User: The target is a glycine betaine/proline transport system substrate-binding protein from Pseudomonadota: MAADITIITIDLSFHRAATGLVRATLENFGVATRERLAPHEKAFELFRSGEGDLLCSAWLPSSHGIYLDPIAHEVEKLTVLYRPYAFWGVPDYVPAESVGSIWDLAKPGVVSRMNKRIQGIGPGAGISRFSRKVLEQYDLSRHGYAFENGTLDDCVRAYEQAVEAREWAIVPLWQPQFLHETHHIRTLEDPLGLLGGVDDATLVARKDRLGTLPAAAVEALRTLRPGNGMISSIDYLISRQGRDPVDAAREVGAF
The starting nanobody is: QVQLVESGGGLVQTGGSLRLSCAASGRGFRIIAMGWFRQAPGKEREFVSSIWWDGGLIFYANSVKGRFTISRDNAKNTVYLQMNSLKAEDTAVYYCAAKVVSPGSTRLRDYKIYWGQGTQVTVSS

Predicted structure:
Amino acid sequence: MAADITIITIDLSFHRAATGLVRATLENFGVATRERLAPHEKAFELFRSGEGDLLCSAWLPSSHGIYLDPIAHEVEKLTVLYRPYAFWGVPDYVPAESVGSIWDLAKPGVVSRMNKRIQGIGPGAGISRFSRKVLEQYDLSRHGYAFENGTLDDCVRAYEQAVEAREWAIVPLWQPQFLHETHHIRTLEDPLGLLGGVDDATLVARKDRLGTLPAAAVEALRTLRPGNGMISSIDYLISRQGRDPVDAAREVGAF
Amino acid sequence: QVQLVESGGGLVQTGGSLRLSCAASGRGFRIIAMGWFRQAPGKEREFVSSIWWDGGLIFYANSVKGRFTISRDNAKNTVYLQMNSLKAEDTAVYYCAAKVVSPGSTRLRDYKIYWGQGTQVTVSS
Repeated sequence: MAADITIITIDLSFHRAATGLVRATLENFGVATRERLAPHEKAFELFRSGEGDLLCSAWLPSSHGIYLDPIAHEVEKLTVLYRPYAFWGVPDYVPAESVGSIWDLAKPGVVSRMNKRIQGIGPGAGISRFSRKVLEQYDLSRHGYAFENGTLDDCVRAYEQAVEAREWAIVPLWQPQFLHETHHIRTLEDPLGLLGGVDDATLVARKDRLGTLPAAAVEALRTLRPGNGMISSIDYLISRQGRDPVDAAREVGAF
Repeated sequence: QVQLVESGGGLVQTGGSLRLSCAASGRGFRIIAMGWFRQAPGKEREFVSSIWWDGGLIFYANSVKGRFTISRDNAKNTVYLQMNSLKAEDTAVYYCAAKVVSPGSTRLRDYKIYWGQGTQVTVSS
């Protein structure tokens, strides 16, 4: 029986973009694949329980390391697909001399103008956990700033609506992400370093499942390194053009 | 500016093999990917295969999977296409392509695609 590989995908569009590439790669070797989508915490629970052969993708060590540590000895890190990082951003029309760092958010002229509702994504995401620490350690809550969890669509829509209205707004975001294809988002400096550093977006496999794959397929996965830009381009096709992730990956790969 | 020099085309019988190569030369460029396209008489140019320079990610058109193998030599800025089990339908002009970032580019979407002159591959029975 040909291998039937289950890929656990964290249910955000850029993770689905990365899975599209993984599936396209495995299909070149005749490997049948299934995708199972789940939010961050559930995705890692499914993977830890053995309900998936691959997980796409673990942002290590900062964002997702806490979820993988309990089974570190049972998994192999096949490749670093891209090198993501998280940040708080503002539209490029917000003057850098006024708002260059997170510390500047407390300045009276900024407090009076900035939309203080910071719309994030799910509570298990690294950016969401980091953002709550940012509010606390930069003491922003006393100036009226508040962080709200939501969906990726909530986060993206809040930013797009603010830009359309030429408002000052903060987006808790990351690279890679499709919004960068259409918007110039200026990163705020984080002098306390609370938003984490650059992670390794890692394709992880259960060790006991790799033997079921052709050796050439495993080697292809070990060399699969598309980078932030390719993932953002595929993410754009998925999120803004409604493309199937595998088809989107193949289109970007075909020039 | 990038220049692409193809070689290896020719006449071959059905079931035969050919190996194409394409070297990229010039100044001030970084290769993102290289690949092969082909154009048969009266048809539009179609994708054959690509290889991405960082990590070696490979794509094939369905019509060539299992028969063609793309590879690269990063040190020589060269891409190769090993074509096996050739069919009459593979007859075409084969074009090398390179997706590159120029020295002045600050974004991935500012890449440029350069094309070779093409090399004829003819498969006869």
Where do they meet?

Advisor: Mainly around the target's C-terminal end. Binder Ala33, Phe37, Ser50, Lys99 and Ile113 surround target Phe255, while binder Ser50 and Trp52 hydrogen-bond to the backbone of target Gly253. Numbering is sequential along each chain, not by an antibody scheme. All structures and outcomes here are computed rather than measured.

User: What happens with V100T, R109V and Y111S in CDR3?

Advisor: Together they are expected to enhance affinity greatly, giving a new running best. Binder Val109 still touches target Glu181 but gives up arginine's salt bridge, and positions 100 and 111 have no stable contact before or after. Elsewhere, binder Trp52 gains target Phe255, binder Arg107 hydrogen-bonds to the backbone of target His180, and binder Phe59 leaves target Met230. The salt bridge seems dispensable, but no single replacement can take the credit.

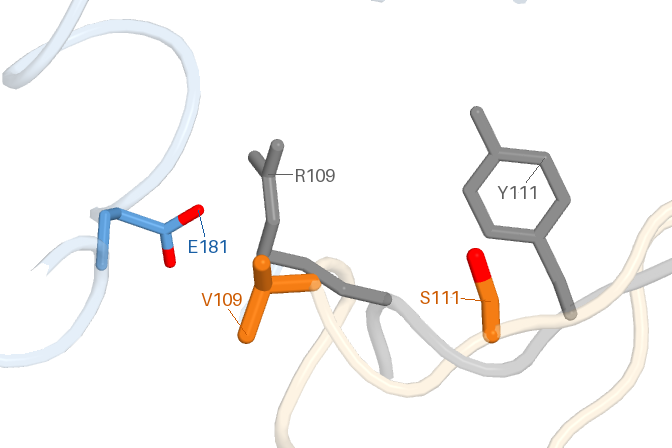
R109V and Y111S are shown with target Glu181, old side chains in gray, new ones in orange and target residues in blue. Here and below, any dashes link polar atoms that lie close in one sampled model; some don't hold up in repeat predictions, and the text doesn't count them.

User: What about A33T in CDR1?

Advisor: It is predicted to be severely damaging. Binder Ala33 rests against target Phe255, and with threonine the nanobody cannot be placed reliably. The branched side chain may be awkward to fit in this arrangement.

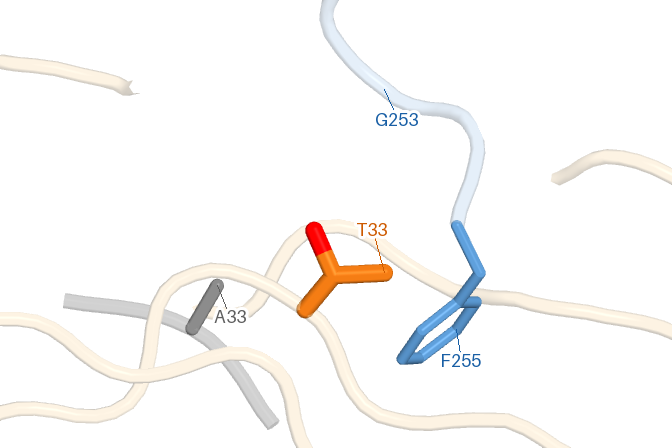
A33T is shown with target Gly253 and Phe255.

User: And G55M in CDR2?

Advisor: This replacement is predicted to be advantageous and joins the running best. Glycine only grazes target Thr223 and Arg225, whereas methionine lies against target Leu224, Arg225, Pro226 and Met230. Its flexible, nonpolar chain probably covers unused surface, outweighing losses that include the contact between binder Trp52 and target Phe255.

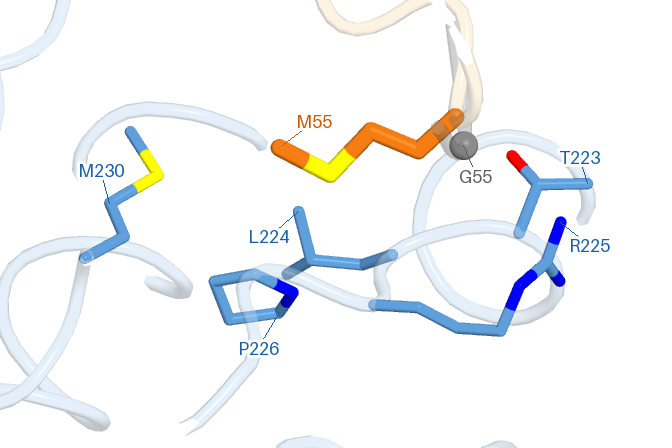
G55M is shown with target Thr223, Leu224, Arg225, Pro226 and Met230.

User: How does a round with M55N, F59H and K99V go?

Advisor: It is expected to reduce affinity sharply. The nanobody docks differently, with no lasting contact from its Asn55. Binder position 59 trades target Arg250 and Gly253 for Glu189 and Pro191, and position 99 leaves target Phe255. Shortening three contacting side chains may undermine the original fit, though their effects cannot be separated.

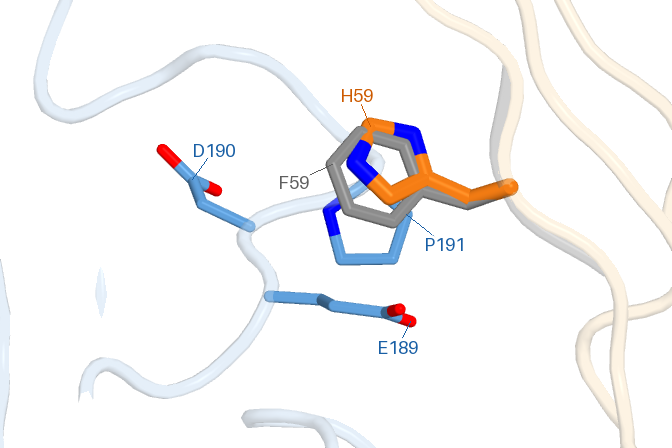
F59H is shown with target Glu189, Asp190 and Pro191, the old binder overlaid on the new pose.

User: What does R107S do?

Advisor: It is predicted to be tolerated, with no real gain, so the running best keeps arginine. Binder Arg107 leans on target His184, while serine finds no regular partner. That contact apparently contributes little.

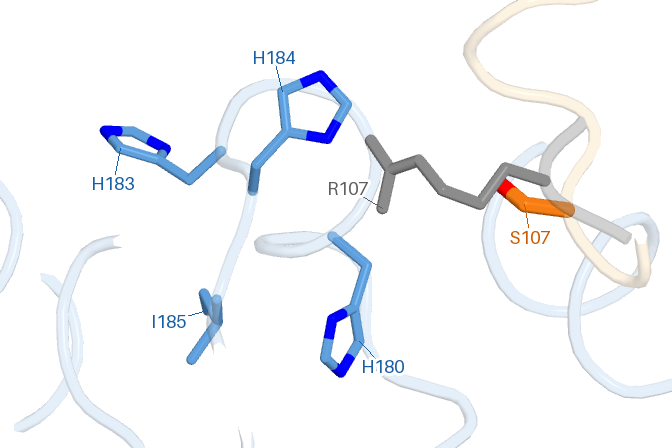
R107S is shown with target His180, His183, His184 and Ile185.

User: Suppose A33T, R107S and L108Y come together?

Advisor: Affinity is expected to stay about level, and the set is not carried forward. In a shifted pose, binder Thr33 keeps target Phe255 and hydrogen-bonds to the Gly253 backbone. Binder Ser107 swaps target His184 for a hydrogen bond to Glu181. Binder Tyr108 retains leucine's contacts with target Gly229 and Met230, adding Val252 and a backbone hydrogen bond to Ser233. Losses may offset these gains: binder Ser50 no longer bonds to target Gly253, and binder Phe47 leaves target Ala254.

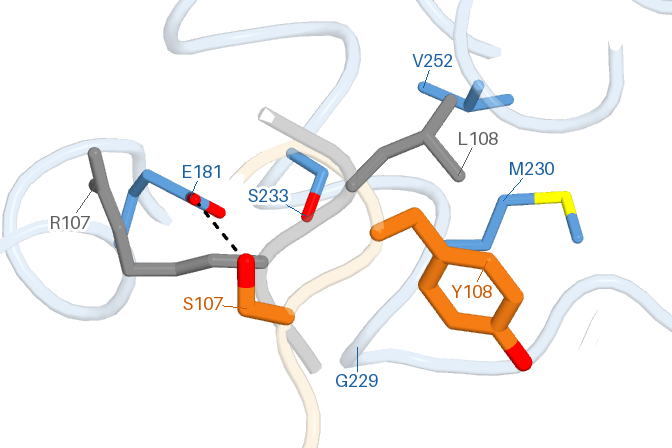
L108Y and R107S are shown with target Glu181, Gly229, Met230, Ser233 and Val252, the old binder overlaid on the new pose.

User: And just A33T with L108Y?

Advisor: That pair is predicted to be highly damaging. Binder Thr33 again adds a bond to target Gly253, but binder Ser50 and Trp52 both lose theirs. Binder position 108 moves from target Gly229 and Met230 to Ser233 and Val252. Only R107S separates this variant from the previous one, so a replacement that is neutral alone can matter in company, perhaps by permitting a shifted pose.

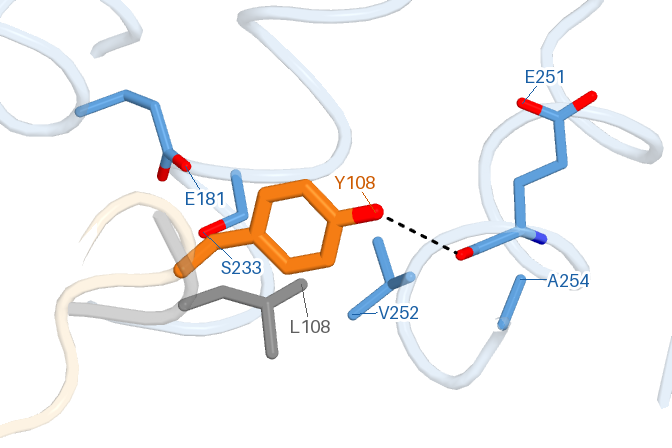
L108Y is shown with target Ser233, Glu251, Val252 and Ala254, the old binder overlaid on the new pose.

User: How does W52Q fare?

Advisor: It is expected to reduce affinity greatly. Binder Trp52 lies against target Met230 and Gly253 and hydrogen-bonds to the latter's backbone, whereas the glutamine variant has no dependable placement. Glutamine can also donate a hydrogen bond, so the broad, rigid ring is probably what is missed.

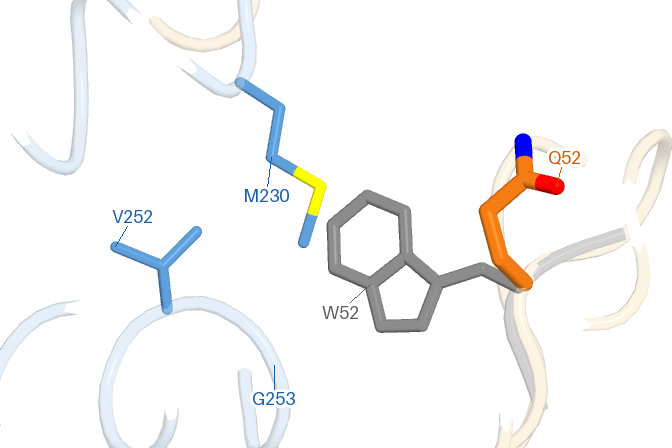
W52Q is shown with target Met230, Val252 and Gly253, the variant overlaid on the earlier pose.

User: What about W52N with A98D?

Advisor: These are predicted to be very damaging, and no trustworthy complex emerges. Asparagine removes the same ring, while aspartate puts a charge where binder Ala98 skims target Phe255. Either could hurt, although the previous round suggests that losing tryptophan may be enough.

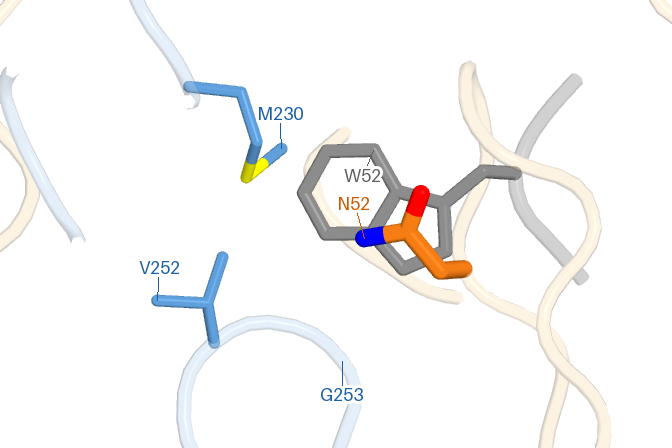
W52N is shown with target Met230, Val252 and Gly253.

User: What comes of G35P, S50G and V109L?

Advisor: The combination is expected to reduce affinity steeply, and its docking is uncertain. In the running best, binder Gly35 brushes target Phe255, binder Ser50 bonds to target Gly253, and binder Val109 touches target Glu181. Proline could distort the strand, and glycine removes the bonding hydroxyl, but the blame cannot be assigned.

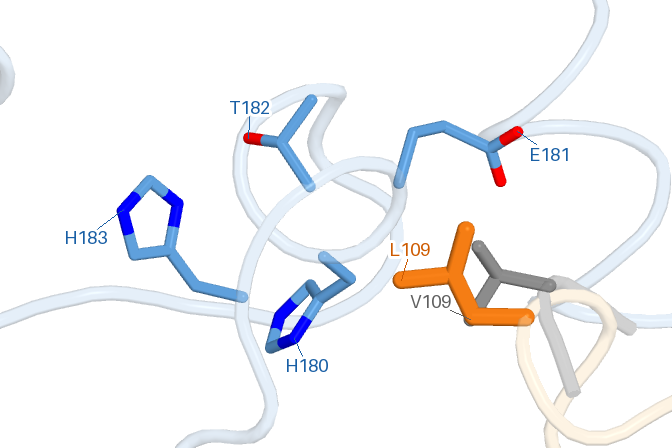
V109L is shown with target His180, Glu181, Thr182 and His183, the variant overlaid on the earlier pose.

User: How about M34Y with S50T?

Advisor: The pair is expected to enhance affinity and enters the running best. Binder Thr50 keeps serine's bond to target Gly253 and its contact with Phe255, and also reaches Ala254, plausibly through the added methyl group. Binder position 34 hardly meets target Phe255 either way. Binder Trp52 regains that ring, and binder Met55 releases target Leu224 while forming a backbone-to-backbone hydrogen bond with target Arg225. Threonine offers the more visible explanation, but neither replacement is tested alone.

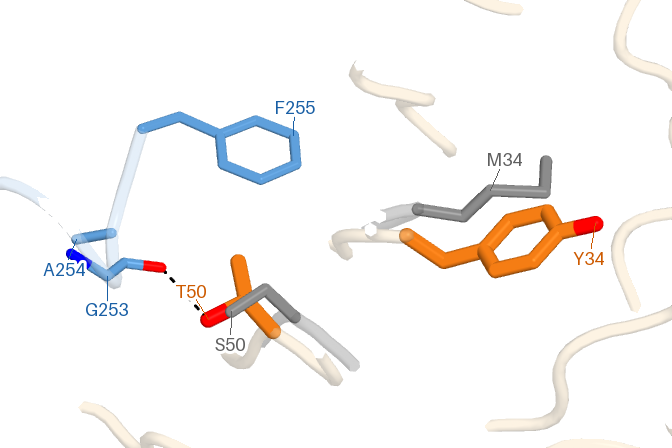
S50T and M34Y are shown with target Gly253, Ala254 and Phe255.

User: What do T50R, G56D and F59W do?

Advisor: They are predicted to be strongly damaging, leaving no convincing pose. Arginine may be too long for binder Thr50's place beside target Gly253, Ala254 and Phe255. Aspartate adds charge where binder Gly56 grazes target Thr223 and Leu224, and tryptophan enlarges a ring already against target Ala249, Arg250 and Gly253. Crowding is plausible, but its source is unresolved.

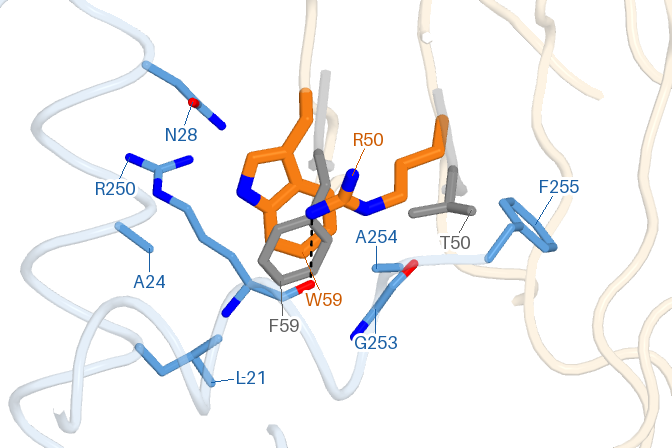
T50R and F59W are shown with target residues including Arg250, Gly253, Ala254 and Phe255.

User: And G35D with F59L?

Advisor: This round is expected to reduce affinity substantially, and the complex cannot be modelled with confidence. Aspartate at binder position 35 may bury a charge near target Phe255. Leucine lacks the flat face that binder Phe59 presents to target Ala249, Arg250 and Gly253. Either or both could be responsible.

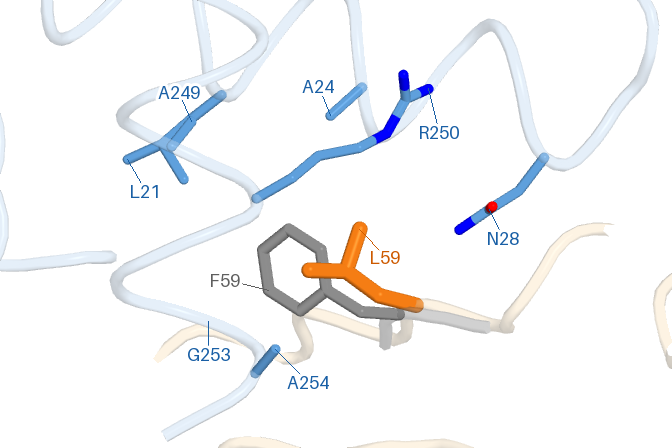
F59L is shown with target residues including Ala249, Arg250 and Gly253, the variant overlaid on the earlier pose.

User: What is the effect of L108G?

Advisor: On its own, it is predicted to be severely damaging. Binder Leu108 covers target Gly229 and Met230, while glycine holds no lasting contact. Binder Leu57 picks up target Met230, apparently without compensating. Lost nonpolar packing is the likely cause, perhaps along with a floppier CDR3.

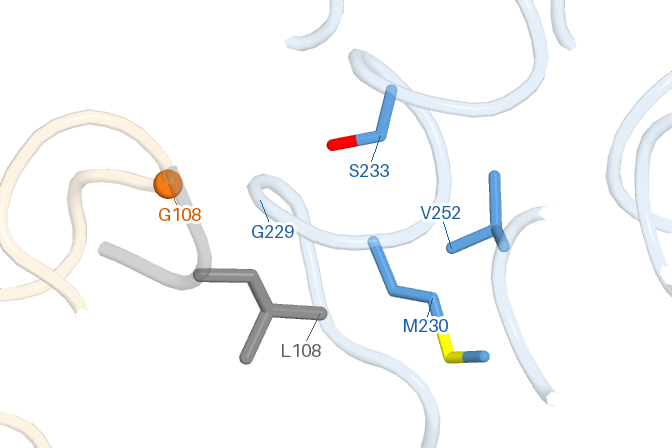
L108G is shown with target Gly229, Met230, Ser233 and Val252.

User: What about K99R?

Advisor: It is predicted to be tolerated, leaving the running best unchanged. Both side chains rest on target Phe255, probably because both offer a long hydrocarbon stem. Binder Arg107 gains a hydrogen bond to the backbone of target His183, with no evident benefit.

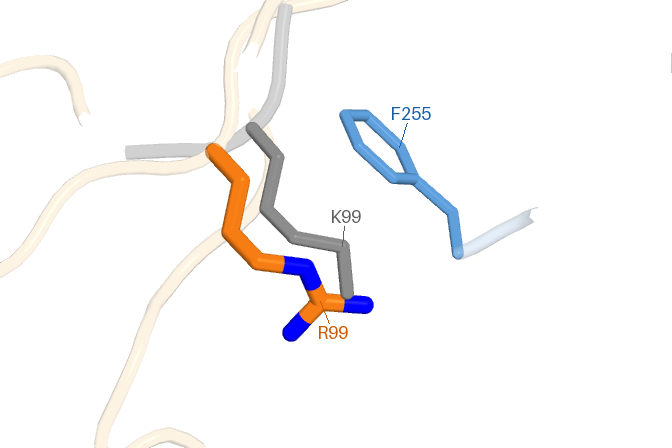
K99R is shown with target Phe255.

User: Which design is best overall?

Advisor: The one carrying M34Y, S50T, G55M, V100T, R109V and Y111S. Its interface is confidently modelled, and together these replacements are expected to enhance affinity greatly over the start. Its sequence is: QVQLVESGGGLVQTGGSLRLSCAASGRGFRIIAYGWFRQAPGKEREFVSTIWWDMGLIFYANSVKGRFTISRDNAKNTVYLQMNSLKAEDTAVYYCAAKTVSPGSTRLVDSKIYWGQGTQVTVSS

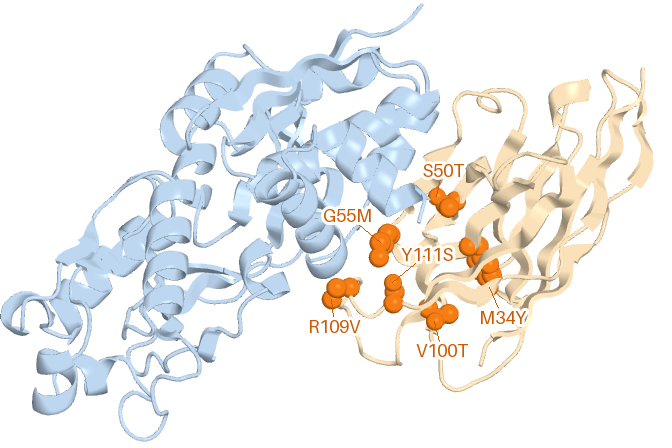
The whole final complex shows the target in pale blue and the binder in pale orange, with side chains that differ from the start as orange spheres.

User: So what does this target want from a binder?

Advisor: The predictions favor a close, largely nonpolar pocket around target Phe255, lined by binder Ala33, Phe37, Ala97, Ile113 and lysine or arginine at 99. They favor a small hydroxyl-bearing residue at binder position 50 and tryptophan at 52, both bonding to the backbone of target Gly253. Around target Met230 they prefer nonpolar cover from binder Met55 and Leu108. Binder Phe59 also seems worth keeping, though it only changes alongside other residues, whereas the binder's arginines at 107 and 109 appear dispensable.

They argue against removing the binder's ring at 52 or its side chain at 108, and against threonine at 33, which is tolerated in just one combination. More tentatively, since the evidence comes from grouped replacements, they disfavor proline at binder position 35 and charged residues at 35, 50 or 98, close to target Phe255.